# Side chains at the surface of an archaeal 6-pyruvoyl tetrahydropterin synthase family protein

A phenylalanine on one of the target's strands offered an aromatic ring to an approaching binder, amid a surface rich in charged side chains. The target was an archaeal protein of the 6-pyruvoyl tetrahydropterin synthase family, and the binder was a helical minibinder of 90 residues. All structures and binding effects described here were computed, not measured.

Target sequence: MEHMIEIDGWSTGLRFSACHILLRHDKCSRLHGHSYCIHLRIRGDLGKDEMLLDFSRIKRFLREMAGELDHMTLIPTENSEIIIKNDEEKRNVMVDMNGKVYVFPRMDVIFLPISTTTVEEMSAYLLHRLLEEFEFPPNVKVVEIGLEEGPGQGGWTSRTIAE

Starting binder: MTLEEVLEFMPDPEVRRDLQRIVEKAREKAKKGEDNEKNEDELAEEIVKVARKSGGEEMKRFLRQLAGAASARGAKLLKKALIKALRRLR

Structure prediction before any mutation:
């Protein structure tokens, strides 16, 4: 029998505040922010300890991941319509989005290796990070990350891991 | 972003030069077909040594940015070394 566990990010405090810009949108093409929340779902078989996975370790990982994004300006780096430059002193980052120019302190920006900061691409990025950096036991078969940009709307990405 | 473009966002010139050397070493080993676990571990150790000189969350964020660029550019040896280094810094 396959089992599932779920971590609800709102209830467990897996949240971060961040701002971003979505190229080619009406209002979303202006700098704006969200209260984001990370959710996790895992399916698989029970391990030797009658558990799919230790909640404490995975929650700590997710909280650290949320903390990395918290209070940051999110800039995607894999979009050819977005030009990113240092200033000469490397203290600021200039971002040019089709002639709209933003300048941020370097410390306030986090670069994400994705094309857009939609919840679909961000959830996929977070899942990729999780699968690379967290050691799942062999009884885990499916891992899903959900990312909401406020209660009630979000994106989910799922991966079947065969080992 | 290219690996060179990412490295230009490292403000500390000593750290930037050290990471530049590691990136070039990884490139040279990859060109020789030396994508193996031994080289991943050696490069990871070098990255950890550089990161611990300056430390902090900003260094880890920078290393993650560099890993993302390595992934996007197909630099598999460097990507694996960076992920191993980040695990050791946790």
């Amino acid at each position: 029998m396959e089992h599932m566990i779920e971590i609800d990010g709102w209830s467990t405090g897996l949240r971060f505040s961040a701002c971003h810009i979505l190229l080619r949108h009406d209002k979303c093409s202006r700098l704006h922010g969200h209260s984001y929340c990370i959710h996790l779902r895992i399916r698989g078989d029970l391990g030797k300890d009658e558990m799919l996975l230790d909640f404490s370790r995975i929650k700590r990982f997710l909280r650290e991941m949320a903390g990395e994004l918290d209070h940051m300006t999110l800039i995607p780096t894999e979009n050819s319509e977005i030009i990113i430059k240092n200033d000469e002193e490397k203290r600021n980052v200039m971002v040019d989005m089709n002639g709209k120019v933003y300048v941020f302190p370097r410390m306030d920006v986090i670069f994400l290796p994705i094309s857009t900061t939609t919840v679909e691409e961000m959830s996929a990025y977070l899942l990729h990070r999780l699968l690379e950096e967290f050691e799942f036991p062999p009884n885990v078969k499916v891992v899903e990350i959900g990312l909401e940009e406020g209660p009630g709307q979000g994106g989910w990405t799922s991966r079947t891991i065969a080992e | 972003m290219t690996l060179e473009e990412v490295l230009e966002f490292m403000p500390d010139p000593e750290v930037r030069r050290d990471l530049q050397r590691i990136v070039e070493k990884a490139r040279e080993k990859a060109k020789k077909g030396e994508d193996n676990e031994k080289n991943e571990d050696e490069l990871a150790e070098e990255i950890v040594k550089v990161a611990r000189k300056s430390g902090g969350e900003e260094m880890k964020r920078f290393l993650r940015q560099l890993a993302g660029a390595a992934s996007a550019r197909g630099a598999k040896l460097l990507k694996k070394a960076l992920i191993k280094a980040l695990r050791r810094l946790r």

That phenylalanine, target F111, lay against binder F9 on helix 1 and Q65 on helix 4. Each mutant was built from, and compared with, the best design so far, called the reference.

## P to E at position 13

The mutant with P to E at position 13 was predicted to engage the target about as strongly as the reference. Neither side chain, on helix 2, made steady contact with the target, which probably explains the tolerance. The reference stayed.

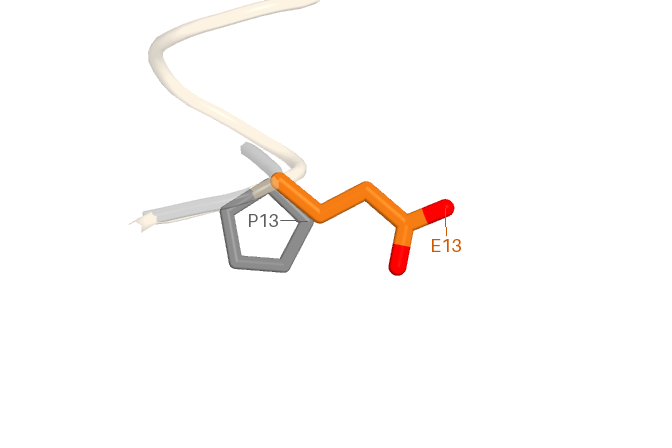
P to E at position 13, with the old side chain gray and the new one orange; target residues, blue in these close-ups, are too distant to appear. Here and below, any dashes link polar atoms that lie close in one sampled model; a bond that most other predictions lack is treated as absent in the text.

## F to V at position 9, E to Q at position 58

Against the reference, F to V at position 9 with E to Q at position 58 was at a disadvantage in predicted binding. Binder F9 had rested on target I84, K85, N86, V93 and F111, and binder E58 on target M107. The mutant could not be placed reliably, so its contacts offered no explanation.

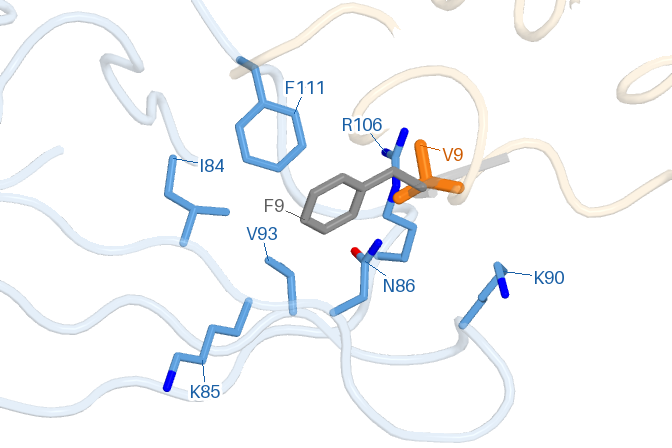
F to V at position 9, beside target I84, V93 and F111.

## R to E at position 61

With R to E at position 61, the binder became a looser predicted partner. The helix 4 arginine had only grazed target G67, E68 and M72, while the glutamate lay against target I110. These contacts did not explain the loss, although an acid near target E68 may have been unwelcome.

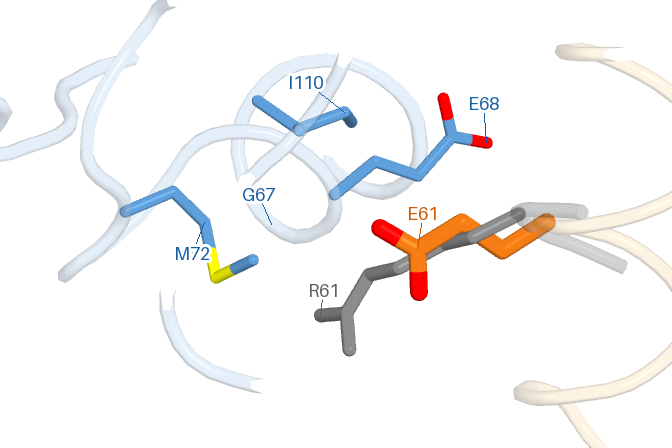
R to E at position 61, near target G67, E68, M72 and I110.

## P to S at position 11, G to D at position 68

P to S at position 11 with G to D at position 68 was a winner by a wide margin for predicted binding. In the loop, serine gave up the proline's contact with target R106 and only brushed target R91. On helix 4, glycine had scarcely reached target P113, whereas aspartate leaned on target P113 and Y125 and hydrogen-bonded to the tyrosine. Filling that space plausibly helped, but neither replacement was tested alone. Both entered the new reference.

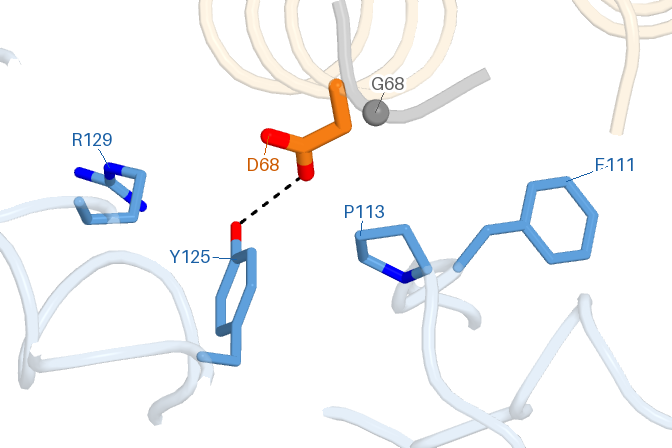
G to D at position 68, among target F111, P113, Y125 and R129.

## E to D at position 58, D to N at position 68

The mutant with E to D at position 58 and D to N at position 68 was predicted to bind about as strongly as the reference, which was retained. Binder D58 still touched target M107. Binder N68 kept the contacts with target P113 and Y125, hydrogen bond included, suggesting that this position did not need a charge.

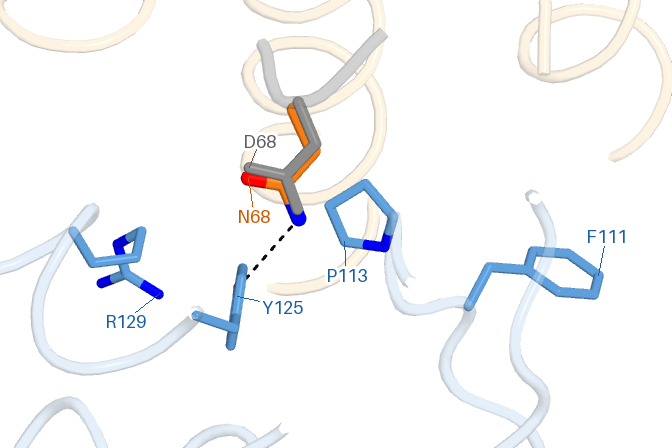
D to N at position 68, beside target P113 and Y125.

## E to R at position 58, R to P at position 90

In predicted binding, the reference had the advantage over E to R at position 58 with R to P at position 90. Binder R58 no longer held target M107, and proline at the binder's C-terminus could not maintain the salt bridge with target E64. Either loss could have been responsible.

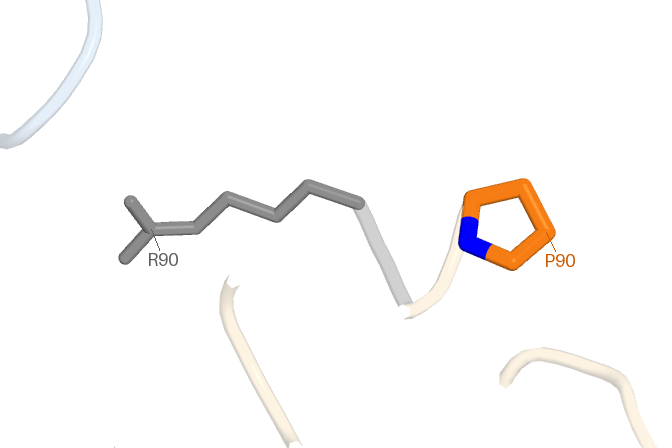
R to P at position 90, with the old binder laid onto the new pose and no target residue close enough to draw.

## F to S at position 9

F to S at position 9 made the binder a much looser predicted partner. The ring had covered target N86, V93, R106 and F111, but serine merely skimmed target N86 and E88. Binder M1 also lost target I84 and F111. This single replacement suggested that the ring's broad nonpolar surface anchored the binder's N-terminal region.

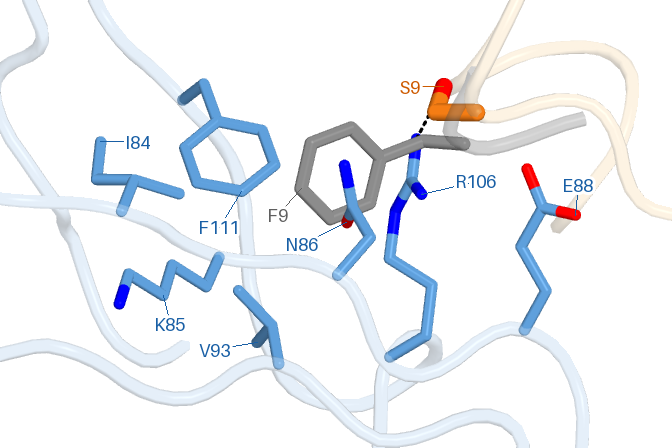
F to S at position 9, facing target N86, V93, R106 and F111.

## F to Q at position 9, R to S at position 64

F to Q at position 9 with R to S at position 64 was a heavy loser for predicted binding. It removed both the ring and a helix 4 arginine that had lain along target R129 and formed a salt bridge with target E133. No dependable binding arrangement emerged, and the two effects could not be separated.

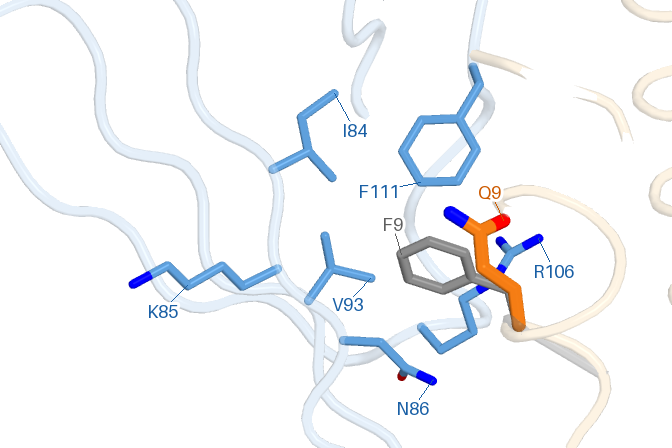
F to Q at position 9, with the mutant laid onto the earlier pose near target V93, R106 and F111.

## M to A at position 1, R to V at position 64

The mutant with M to A at position 1 and R to V at position 64 was predicted to engage the target far less strongly than the reference. The methionine had spanned target T77, I84 and F111, while alanine hardly reached T77. Binder V64 still touched target R129 but could not pair with target E133. Lost nonpolar contact and lost charge pairing may both have mattered.

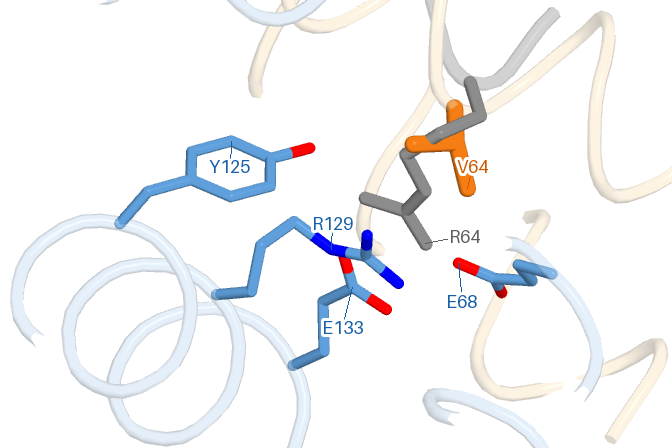
R to V at position 64, near target E68, Y125, R129 and E133.

## R to V at position 61, K to R at position 79

R to V at position 61 with K to R at position 79 fell behind the reference in predicted binding. By now, binder R61 hydrogen-bonded to the backbone of target G67 and E68 and touched target M72, whereas valine made no lasting contact. On helix 5, binder R79 preserved the salt bridge with target E132, making position 61 the likelier cause.

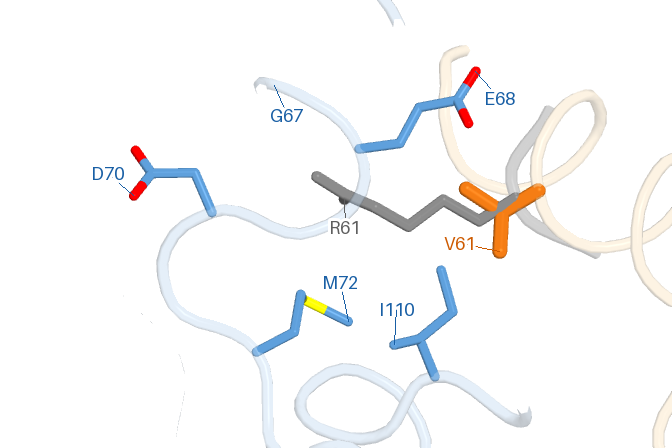
R to V at position 61, near target G67, E68 and M72.

## F to A at position 9, K to R at position 79

With F to A at position 9 and K to R at position 79, the binder was expected to be a looser partner. Binder R79 again paired with target E132. Alanine only grazed target N86 and R106 and left V93 and F111 untouched, consistent with a need for bulk at binder position 9.

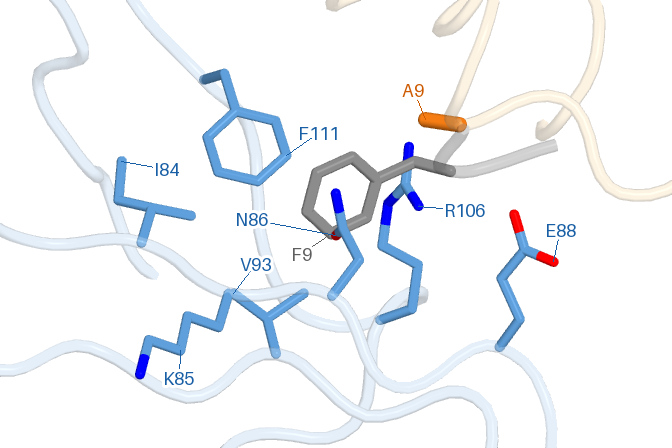
F to A at position 9, facing target N86, V93, R106 and F111.

## Q to E at position 65, K to S at position 79

Q to E at position 65 with K to S at position 79 was a winner for predicted binding. The glutamate turned a hydrogen bond with target R106 into a salt bridge, while keeping contact with target I110 and F111 and a hydrogen bond to the F111 backbone. The serine gave up the salt bridge with target E132. The new charge pair was a plausible source of the gain, though it was not isolated. Both replacements entered the new reference.

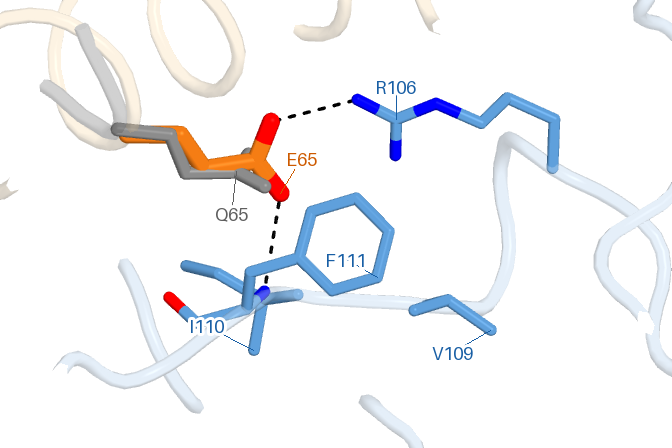
Q to E at position 65, beside target R106, I110 and F111.

## F to Q at position 9, E to Q at position 65

The mutant with F to Q at position 9 and E to Q at position 65 was predicted to bind far less strongly than the reference. Binder Q9 hydrogen-bonded to target R106 but lost the ring's broad contact with the strands. Binder Q65 kept contact with target F111 but lost the R106 salt bridge. One polar bond apparently could not offset these losses.

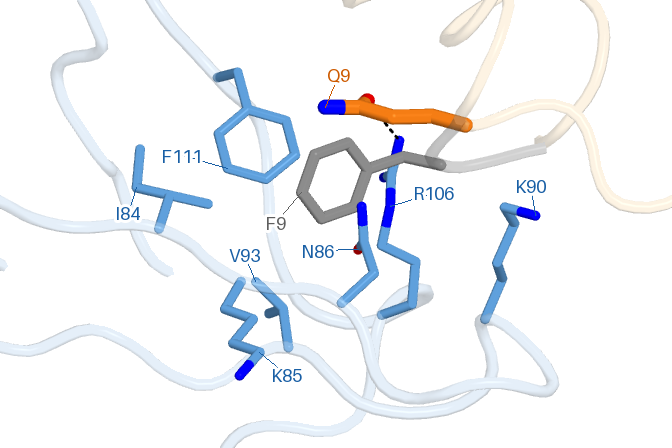
F to Q at position 9, among target I84, V93, R106 and F111.

## E to W at position 8, E to I at position 58

The reference held a large predicted binding advantage over E to W at position 8 with E to I at position 58. On helix 1, tryptophan kept a backbone hydrogen bond to target K90 but lost the salt bridge with it and the bond to target N86. Binder I58 still touched target M107. The visible losses pointed to position 8, without proving it responsible.

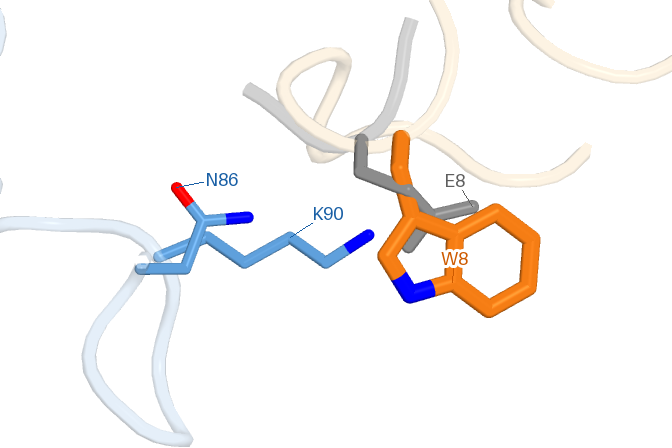
E to W at position 8, near target N86 and K90.

## D to S at position 68, R to H at position 73

D to S at position 68 with R to H at position 73 left predicted binding about unchanged, and the reference stayed. Serine still touched target P113 and hydrogen-bonded to target Y125, so a small polar group seemed sufficient. Binder R73 had no steady partner in this reference, and histidine only brushed target E78.

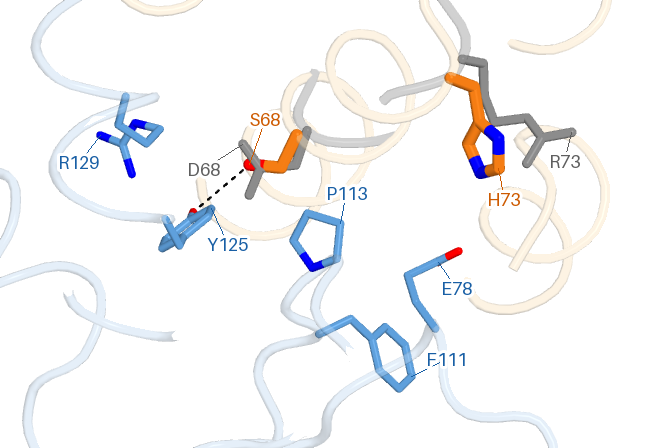
D to S at position 68 and R to H at position 73, near target E78, P113 and Y125.

## V to L at position 6

V to L at position 6 was a winner for predicted binding and became the new reference. The helix 1 valine had made no steady contact, but the longer leucine reached target F111 as binder M1 withdrew from it. Leucine probably supplied a better nonpolar fit against the ring, and it also suits helices better than valine does.

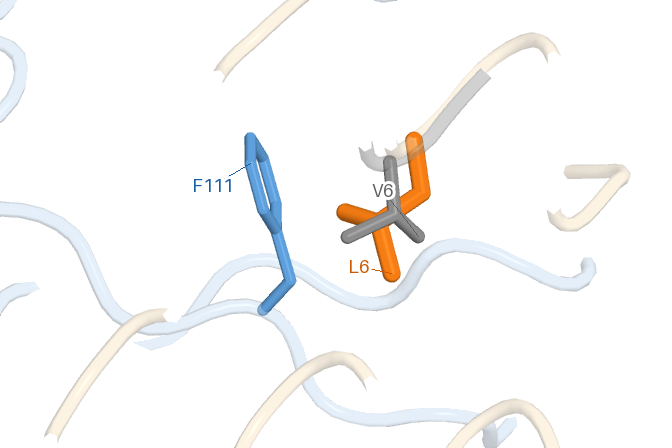
V to L at position 6, beside target F111.

## R to V at position 61, R to H at position 64

The mutant with R to V at position 61 and R to H at position 64 was predicted to engage the target far less strongly than the reference. Valine retained target I110 but lost target M72 and a hydrogen bond to the backbone of target M107. Histidine hydrogen-bonded to target E68, R129 and E133, yet lacked arginine's salt bridges to both glutamates. Being shorter and mostly neutral, it was probably a poor substitute, though position 61 may have shared the blame.

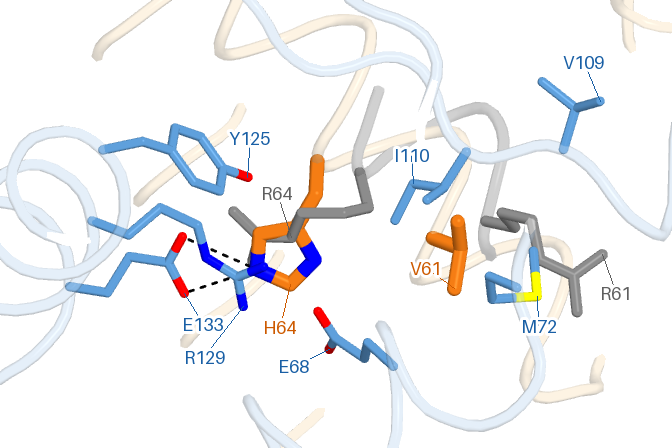
R to H at position 64 and R to V at position 61, near target E68, M72, I110, R129 and E133.

## R to G at position 64, R to K at position 73

R to G at position 64 with R to K at position 73 fell far behind the reference in predicted binding. Binder R64 had bridged target E68 and E133, and binder R73 had by now paired with target E78. The mutant's placement was too uncertain to interpret. Glycine cannot form salt bridges and tends to weaken helices, making it the likelier culprit.

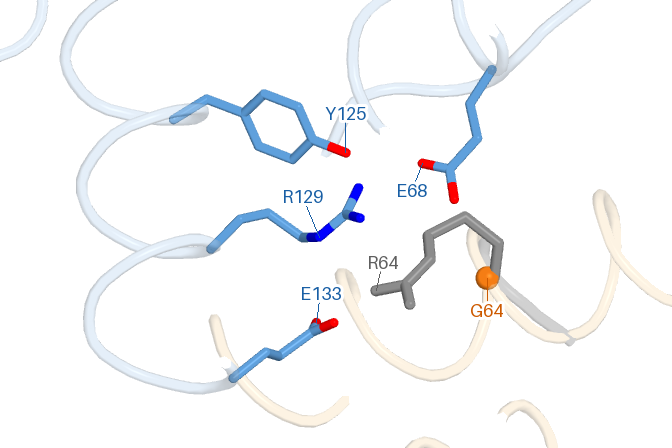
R to G at position 64, with the mutant laid onto the earlier pose near target E68, R129 and E133.

## The resulting design and the target's preferences

The best design carried L6, S11, E65, D68 and S79. It was predicted to bind far better than the starting binder, with a confidently modelled interface.

Final binder: MTLEELLEFMSDPEVRRDLQRIVEKAREKAKKGEDNEKNEDELAEEIVKVARKSGGEEMKRFLRELADAASARGAKLLSKALIKALRRLR

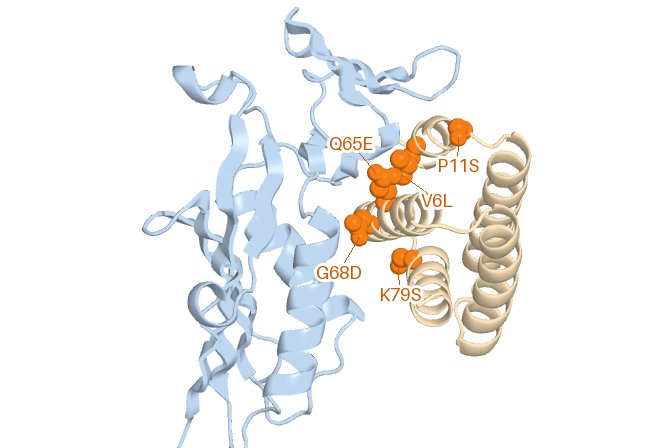
The final complex, with the target pale blue, the binder pale orange and side chains that differ from the start as orange spheres.

The predictions favored nonpolar cover for target F111 and the neighboring strands, supplied by phenylalanine at binder position 9 and leucine at position 6. On helix 4, they favored a small polar side chain at position 68 to hydrogen-bond with target Y125, an acid at 65 facing target R106, arginine at 64 between target E68 and E133, and arginine at 61 reaching the target backbone. Among these helix 4 positions, only 61 was tested alone.

More tentatively, they favored keeping binder M1, E8 near target K90, and R90 near target E64. Binder position 13 tolerated an acid, and the salt bridge from position 79 appeared dispensable. The predictions argued most consistently against replacing the ring at position 9 with a smaller or polar side chain, and against giving up the long, positive side chains at 61 and 64.